The target was the toxin HigB-1 from Pseudomonadota, possibly a single domain of it: MAIQSFSCPDTEELFTTGKNARFANIRDVAIRKLTQLDAAPTVVFMKMPPGNDLKFYDGAWHVRIKQQWRLIFKWGDAGPYDVRIDDPH

The starting binder was a nanobody (VHH), numbered here sequentially along the chain: QVQLQESGGGLVQPGGSLRLSCAASGRTLDDYLVSWFRQAPGKEREFVAVAVFSVPTPFYADSVQGRFTVSRDDAKNTVYLQMNSLKPEDTAVYYCAIIPLSSEDLEFKYWGQGTQVTVSS

Folding the sequences together gives this model.
């Protein structure tokens, strides 16, 4: 189901334009994970590949991008929302 | 409640091809994430490929990308793994496993019995 909203302007810029300075070093992987999320019929789809390390905590779903970077989102009736990439510190 | 049976394994020379099948009974696969795994002797089970009915592009492990293709036959309630350009390192027992798209626990609980693939000169 398509991504309904972003809670991070940098993440939205990366997804819509393919570029963003904050995420330059993780760009290709981050775009791949965002593309998977946009196509996901349910959150279970994000379970694979295993490197996604899908987990729910602190009120949101987390998917591993690289090292410390995570794709963070909530899941509602219309699909994923409040999507952001962050270093959860 | 749902049962899976893999078939199509065998002995093949390097560079050859095999087509594995994962036939389901009890439930249609439409409501499931279907994944292929493999386990070589003395190694941990590893991910090979995943497919969902409603998603046009399956995902593959890097080691098989471009050589393996997942397809399905809804009338036969079966998912296929087409394995091309086989290498000795592809030798393993291949398993299919499923998880409901509505699953809350995110664990693969339904597994087939496995089918042996051996790639050798």
């Amino acid at each position: 189901m398509a991504i309904q909203s972003f809670s991070c302007p940098d993440t939205e810029e990366l997804f819509t334009t393919g570029k963003n300075a904050r995420f330059a070093n993780i760009r290709d992987v981050a775009i791949r994970k965002l593309t998977q999320l946009d196509a996901a019929p349910t959150v279970v789809f994000m379970k694979m590949p295993p490197g996604n390390d899908l987990k729910f905590y602190d009120g949101a779903w987390h998917v591993r991008i690289k090292q410390q970077w995570r794709l963070i989102f909530k899941w509602g009736d219309a699909g994923p929302y409040d999507v952001r990439i962050d270093d959860p510190h | 409640q749902v049962q899976l049976q893999e078939s199509g394994g065998g002995l093949v020379q390097p560079g050859g091809s095999l087509r594995l099948s994962c036939a389901a009974s009890g439930r249609t696969l439409d409501d499931y994430l279907v994944s292929w795994f493999r386990q070589a002797p003395g190694k941990e089970r590893e991910f090979v490929a995943v497919a969902v009915f409603s998603v046009p592009t399956p995902f593959y492990a890097d080691s098989v990308q471009g050589r393996f293709t997942v397809s399905r036959d809804d009338a036969k309630n079966t998912v296929y793994l087409q394995m091309n350009s086989l290498k000795p390192e592809d030798t393993a027992v291949y398993y299919c496993a499923i998880i409901p798209l509505s699953s809350e626990d995110l664990e693969f609980k339904y597994w087939g019995q496995g089918t042996q693939v051996t790639v050798s000169s």

The site was a largely nonpolar stretch of the target, running from Pro41 through the helical Val44, Phe45 and Lys47 into a loop bearing Met48, Pro49 and Pro50. The nanobody covered it with all three CDRs and with framework Phe37 and Phe47. All structures and binding outcomes described here came from computation, with nothing measured at the bench. Each mutant was built on the incumbent, the best design up to that point, and compared with it.

The first mutant, Ser35Met, lengthened a CDR1 residue that only grazed the target's Met48. With this edit, the binder was predicted to bind worse. The mutant had no reliable pose from which to read contacts, but a long side chain may have crowded the space around Met48.

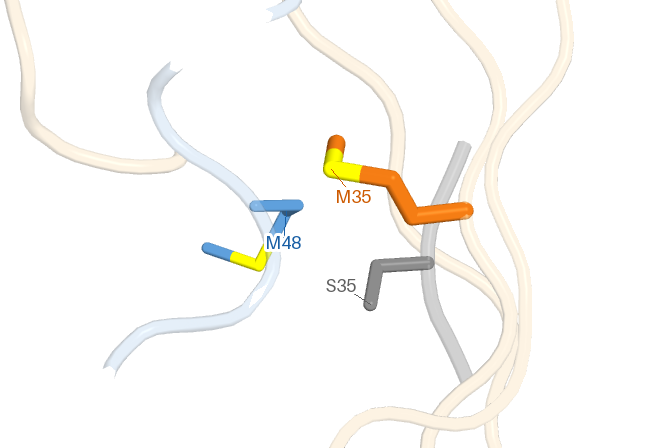
Ser35Met is shown beside the target's Met48, with the old side chain in gray, the new one in orange and target residues in blue. The close-ups each come from a single predicted structure, whose polar contacts are dashed; the description keeps to bonds found in a majority of the models.

Leu33Gly removed a CDR1 side chain that rested on the target's Val44 and Phe45. The mutant came out as likely looser than the incumbent. Its placement was uncertain; glycine presumably left that nonpolar patch uncovered.

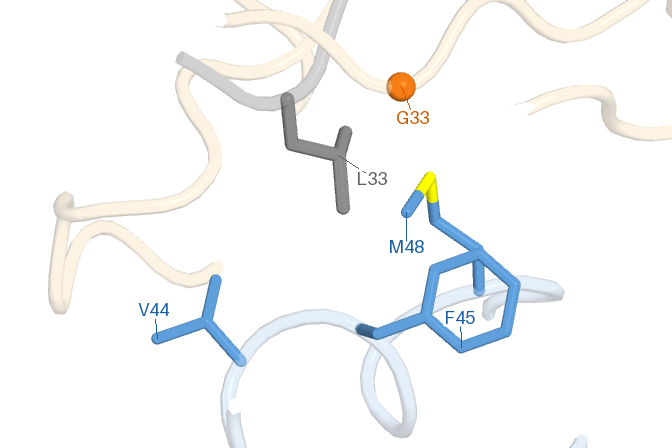
Leu33Gly is shown with the target's Val44, Phe45 and Met48.

Leu33Asp put a carboxylate in place of the same leucine, opposite Val44 and Phe45. I read the prediction as a loss for binding. No dependable pose emerged, though burying a charge against hydrocarbon is generally costly.

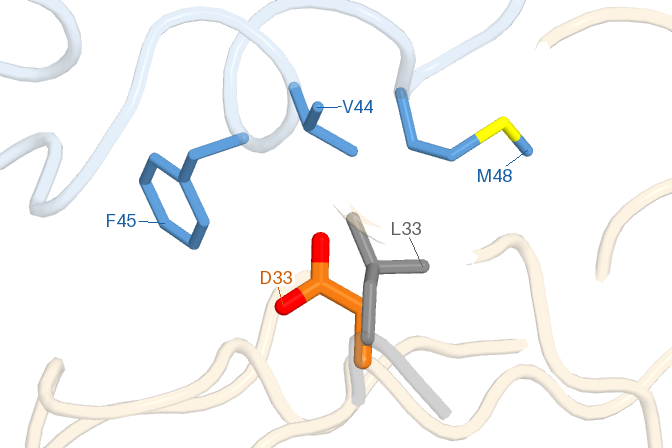
Leu33Asp, laid onto the earlier pose, is shown with the target's Val44, Phe45 and Met48.

Leu106Phe enlarged a CDR3 residue that lay against the target's Val44, Lys47, Leu54 and Trp61 and made a backbone hydrogen bond to Lys47. Judged against the incumbent, it left predicted binding about the same and was not kept. The position may accept another large hydrophobe, but the pose was too uncertain to show how.

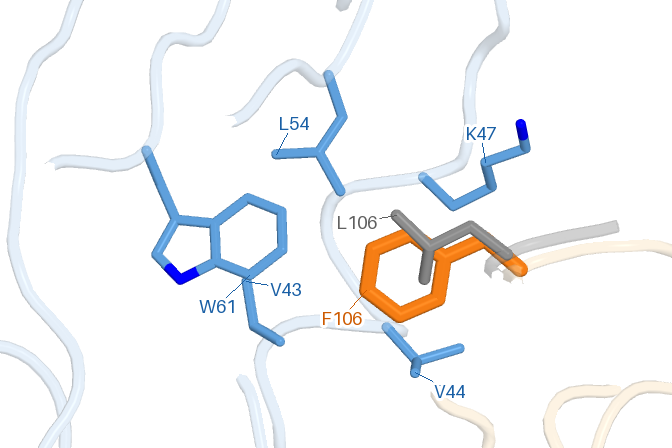
Leu106Phe is shown with the target's Val43, Val44, Lys47, Leu54 and Trp61.

Ser35Asp brought a charge to the serine at the edge of the target's Met48. Given this edit, the binder was expected to bind less well. The complex could not be placed with confidence; a carboxylate probably lost its water there without gaining a partner.

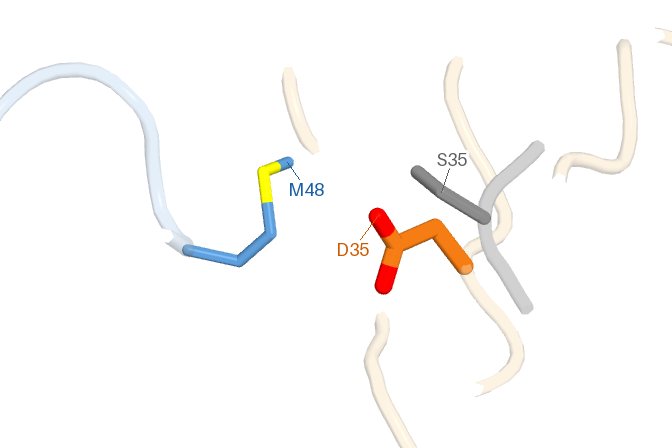
Ser35Asp is shown with the target's Met48.

The next mutant paired Leu33Val, shortening the contact with the target's Val44 and Phe45, with Lys109Met, at a CDR3 residue that had no steady contact. It registered as likely on par with the incumbent, which stayed. Val33 only brushed Val44, while Met109 reached Met48. The binder's Phe37, Val50 and Val52 also gained Pro50, Phe45 and Pro41, respectively. These additions may have offset the thinner packing at position 33.

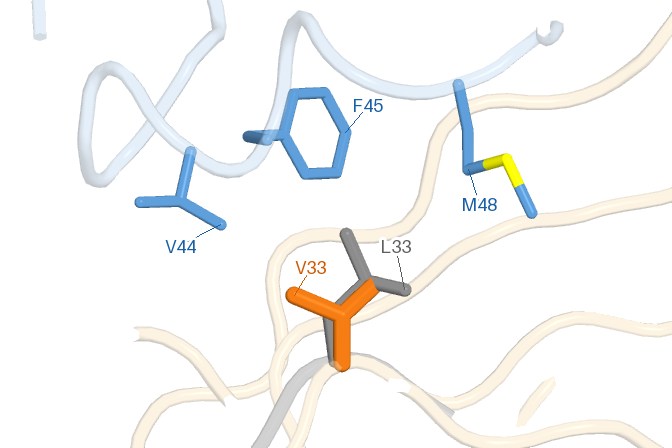
Leu33Val is shown with the target's Val44, Phe45 and Met48.

Phe108Gly stripped away a CDR3 ring that leaned on the target's Met48. As I see it, the computed result was a loss. No trustworthy pose was found. Aromatic rings pair well with methionine, and glycine probably both gave up that contact and made the loop more flexible.

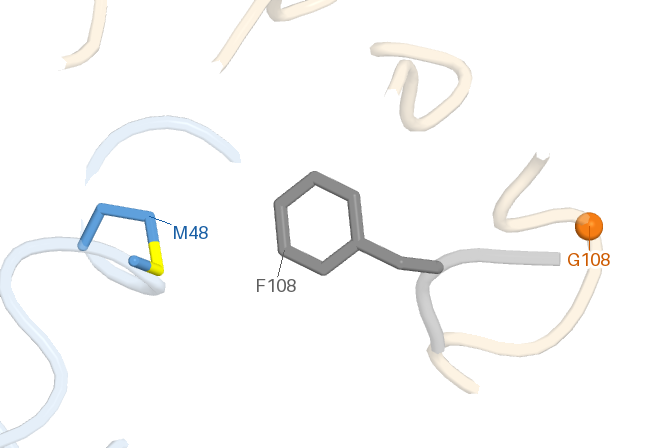
Phe108Gly, laid onto the earlier pose, is shown with the target's Met48.

Ser35Gly deleted the small side chain that skimmed the target's Met48. Relative to the incumbent, it diminished predicted binding and left the pose unresolved. Since larger, charged and smaller replacements all fared worse, serine may have supported the binder's local structure in a way its slight target contact did not reveal.

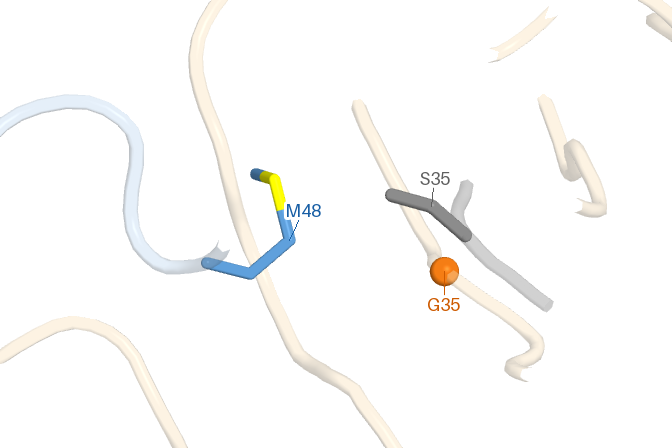
Ser35Gly is shown with the target's Met48.

Val50Leu added one carbon to a CDR2 residue in contact with the target's Met48. With leucine there, the binder was predicted to bind worse. There was no firm pose to inspect, but the space beside Met48 may already have been full.

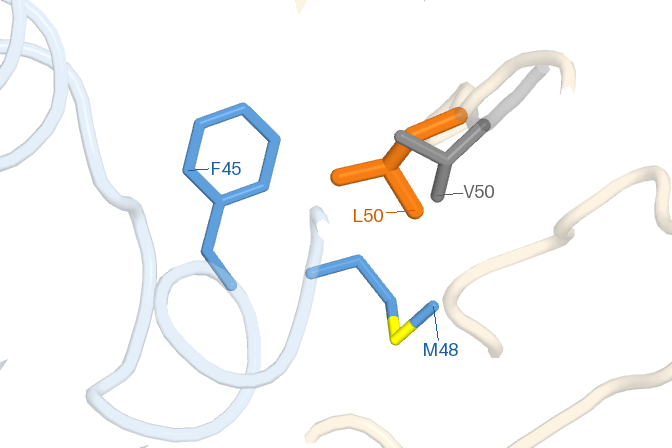
Val50Leu is shown with the target's Phe45 and Met48.

Glu104Asp and Phe108Tyr came together in CDR3, where the glutamate had no stable contact and the phenylalanine lay on the target's Met48. The pair was rated likely looser than the incumbent, and its pose was unreliable. A hydroxyl may have suited the nonpolar surroundings poorly, but the two edits could not be separated.

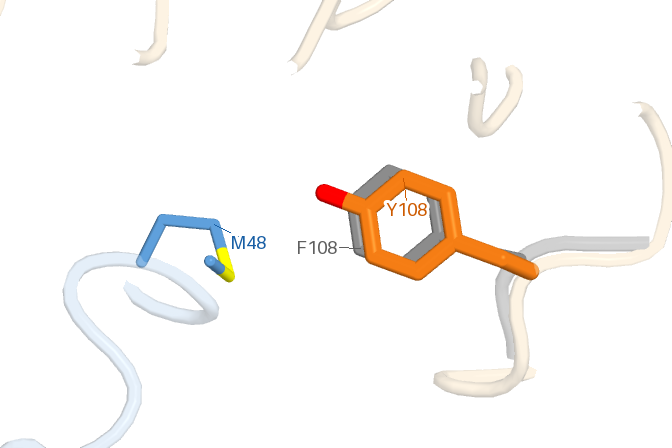
Phe108Tyr, laid onto the earlier pose, is shown with the target's Met48.

Val55Pro changed a CDR2 residue that touched the target's Pro41 and Phe45. I count it as a predicted gain, and it became the incumbent. Pro55 itself only grazed Pro41, but the binder's Val52 now met Pro41, and Thr57 met both Pro41 and Phe45. The backbone hydrogen bond from Leu101 to the target's Thr42 was lost. Proline restricts the backbone and may have shaped the loop so that its neighbours sat better.

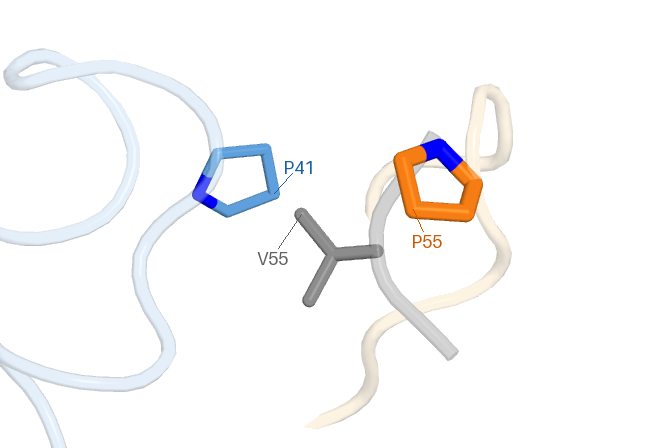
Val55Pro is shown with the target's Pro41, with the old binder laid onto the new pose.

Val50Ile and Thr57Phe enlarged two CDR2 residues, the first on the target's Met48 and the second on Pro41 and Phe45. Against the incumbent, the pair reduced predicted binding. No clear pose resulted. Either side chain could have overfilled a close fit, and neither could be blamed alone.

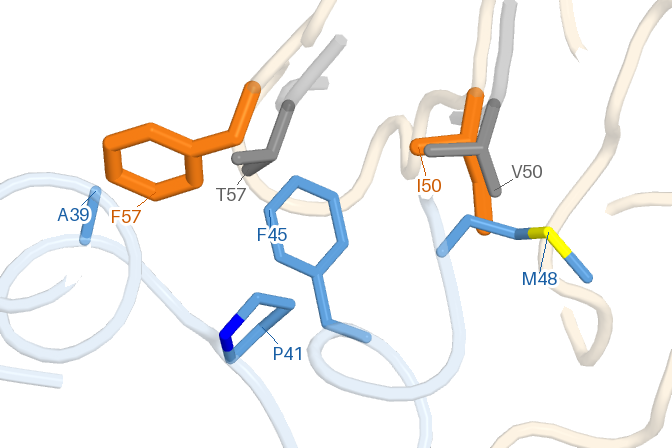
Val50Ile and Thr57Phe are shown with the target's Ala39, Pro41, Phe45 and Met48.

Leu33Arg and Leu106His replaced the leucine on the target's Val44 and Phe45 and the leucine on Val44, Lys47, Leu54 and Trp61. Given both, the binder was expected to bind far worse. Its position on the target was undetermined. Two polar groups around Val44 probably disrupted the nonpolar packing, although their separate costs were unknown.

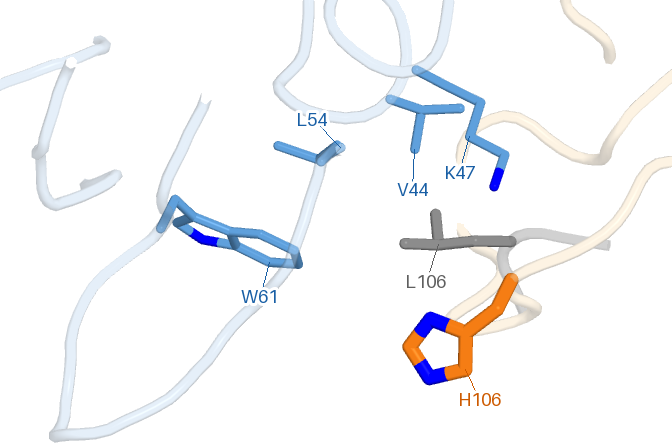
Leu106His, laid onto the earlier pose, is shown with the target's Val44, Lys47, Leu54 and Trp61.

Phe59Trp enlarged a CDR2 ring lying on the target's Gln36, Phe45 and Pro49, while Glu107Asp shortened a CDR3 residue with no lasting contact. The mutant came out as likely tighter and became the incumbent. Trp59 spread over Arg32, Thr35, Gln36 and Phe45, and Asp107 came lightly against Lys47. The broader indole plausibly covered more of the target's helix, but the aspartate near a lysine may also have helped, and neither edit was tried alone.

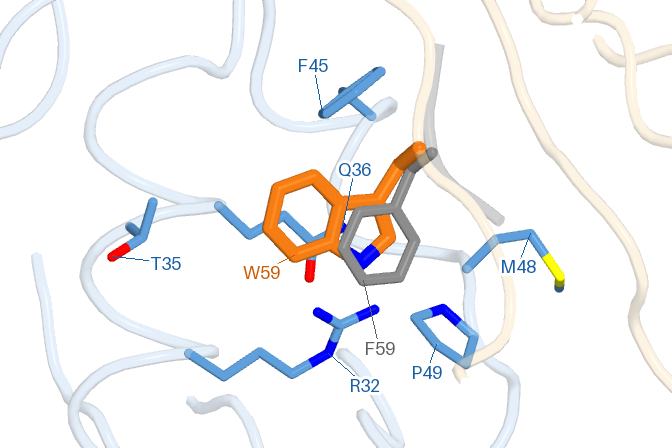
Phe59Trp is shown with the target's Arg32, Thr35, Gln36, Phe45, Met48 and Pro49.

Asp105Glu lengthened a CDR3 residue that made no consistent contact with the target. To my eye, the prediction amounted to a loss. Glu105 found no steady partner either, so the contacts did not explain the result.

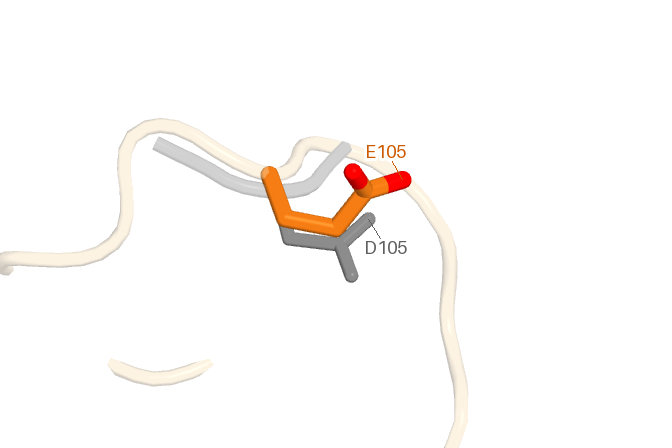
Asp105Glu is shown with no target residue close enough to be drawn.

Val52Phe put a ring in CDR2 where valine met the target's Pro41 and Phe45. Compared with the incumbent, it weakened predicted binding. Phe52 kept only Phe45, Thr57 lost both Pro41 and Phe45, and Leu33 lost Phe45. The binder's Pro56 gained Ala39 and Phe45, and Trp59 gained the target's Lys33. The ring seemed to have shifted the loop into a poorer fit.

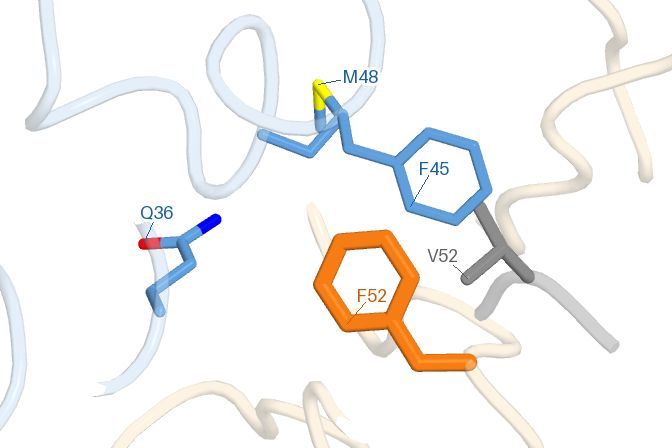
Val52Phe is shown with the target's Gln36, Phe45 and Met48, with the old binder laid onto the new pose.

Pro58Ser replaced a CDR2 proline in marginal contact with the target's Phe45. With this edit the binder was predicted to bind better, and the mutant became the incumbent. Ser58 was just as marginal, but Pro55 now sat properly on the target's Pro41, and Leu101 on Val44. Freeing the backbone here may have let the binder settle closer.

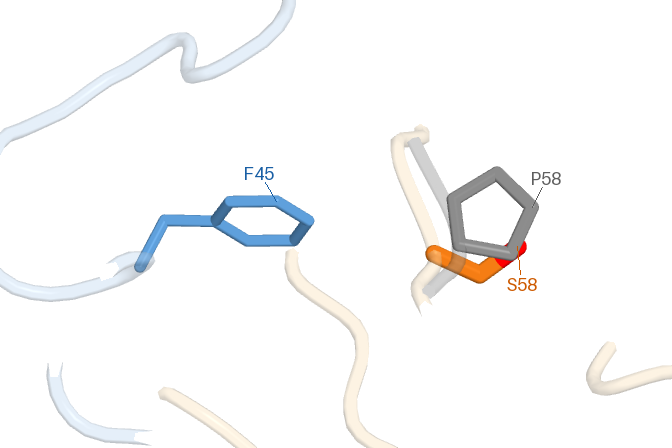
Pro58Ser is shown with the target's Phe45.

Val50Tyr placed a large polar ring where valine touched the target's Met48. It was logged as likely far looser than the incumbent. Yet Tyr50 lay against Phe45 and Met48 and hydrogen-bonded to both their backbones and to Gln36, while the binder's Leu106 lost Val44. The new contacts did not account for so large a drop. As with leucine, the position probably lacked room for extra bulk.

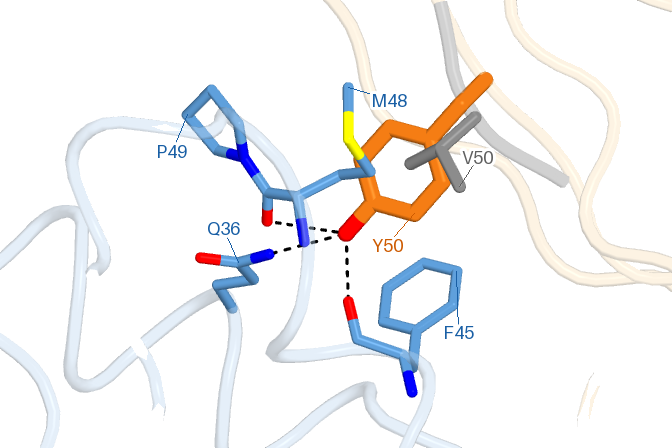
Val50Tyr is shown with the target's Gln36, Phe45, Met48 and Pro49.

Lys109Met, this time alone, changed the CDR3 lysine that had no steady target contact. I take it as a non-event for predicted binding, and it was not kept. Met109 reached the target's Met48 and the binder's Phe37 gained Pro50, but Phe108 lost Met48. One contact had apparently been traded for another.

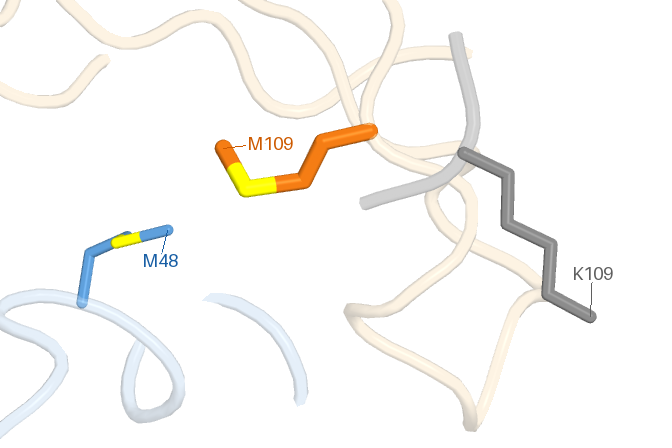
Lys109Met is shown with the target's Met48.

The best design carried Val55Pro, Pro58Ser, Phe59Trp and Glu107Asp. It was predicted to bind far better than the start, with moderate confidence in the modelled interface. Its sequence was: QVQLQESGGGLVQPGGSLRLSCAASGRTLDDYLVSWFRQAPGKEREFVAVAVFSPPTSWYADSVQGRFTVSRDDAKNTVYLQMNSLKPEDTAVYYCAIIPLSSEDLDFKYWGQGTQVTVSS

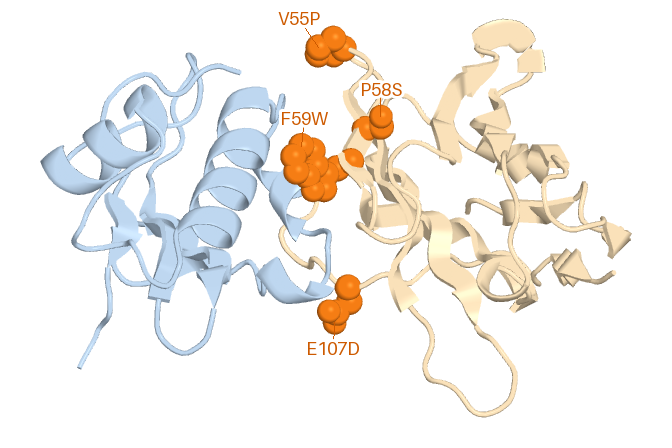
The whole final complex is shown with the target in pale blue, the binder in pale orange and the side chains that differ from the start as orange spheres.

The predictions favored close, nonpolar cover of the target's Pro41, Val44, Phe45 and Met48. Met48 was surrounded by the binder's Phe37, Phe47, Val50 and Phe108, with Phe47 extending over Pro49 and Pro50. That region favored an aromatic ring at 108, a compact valine at 50 and serine at neighbouring 35. Val44 was covered by Leu33, Leu101 and Leu106, the last also making a backbone hydrogen bond to Lys47. Positions 33 and 106 did best with hydrophobic side chains, with some apparent latitude in size.

Over Pro41 and Phase-adjacent Phe45, the favored arrangement was modest side chains at binder positions 52 and 57, proline at 55 and serine at 58, which suggested that loop shape mattered as much as direct contact. A broad ring fitted at 59, where tryptophan reached the target's Arg32, Thr35 and Gln36, though it was only tried together with Asp107. Polar pairing appeared at this edge too: in the final model, the target's Arg32 made a salt bridge with framework Asp62 and a backbone hydrogen bond with Tyr60.

The predictions disfavored charge at binder positions 33 and 35, glycine at 33, 35 or 108, added bulk at 50 or 52, and glutamate in place of Asp105. They also gave no reward for extra hydrogen bonds that came with an oversized side chain.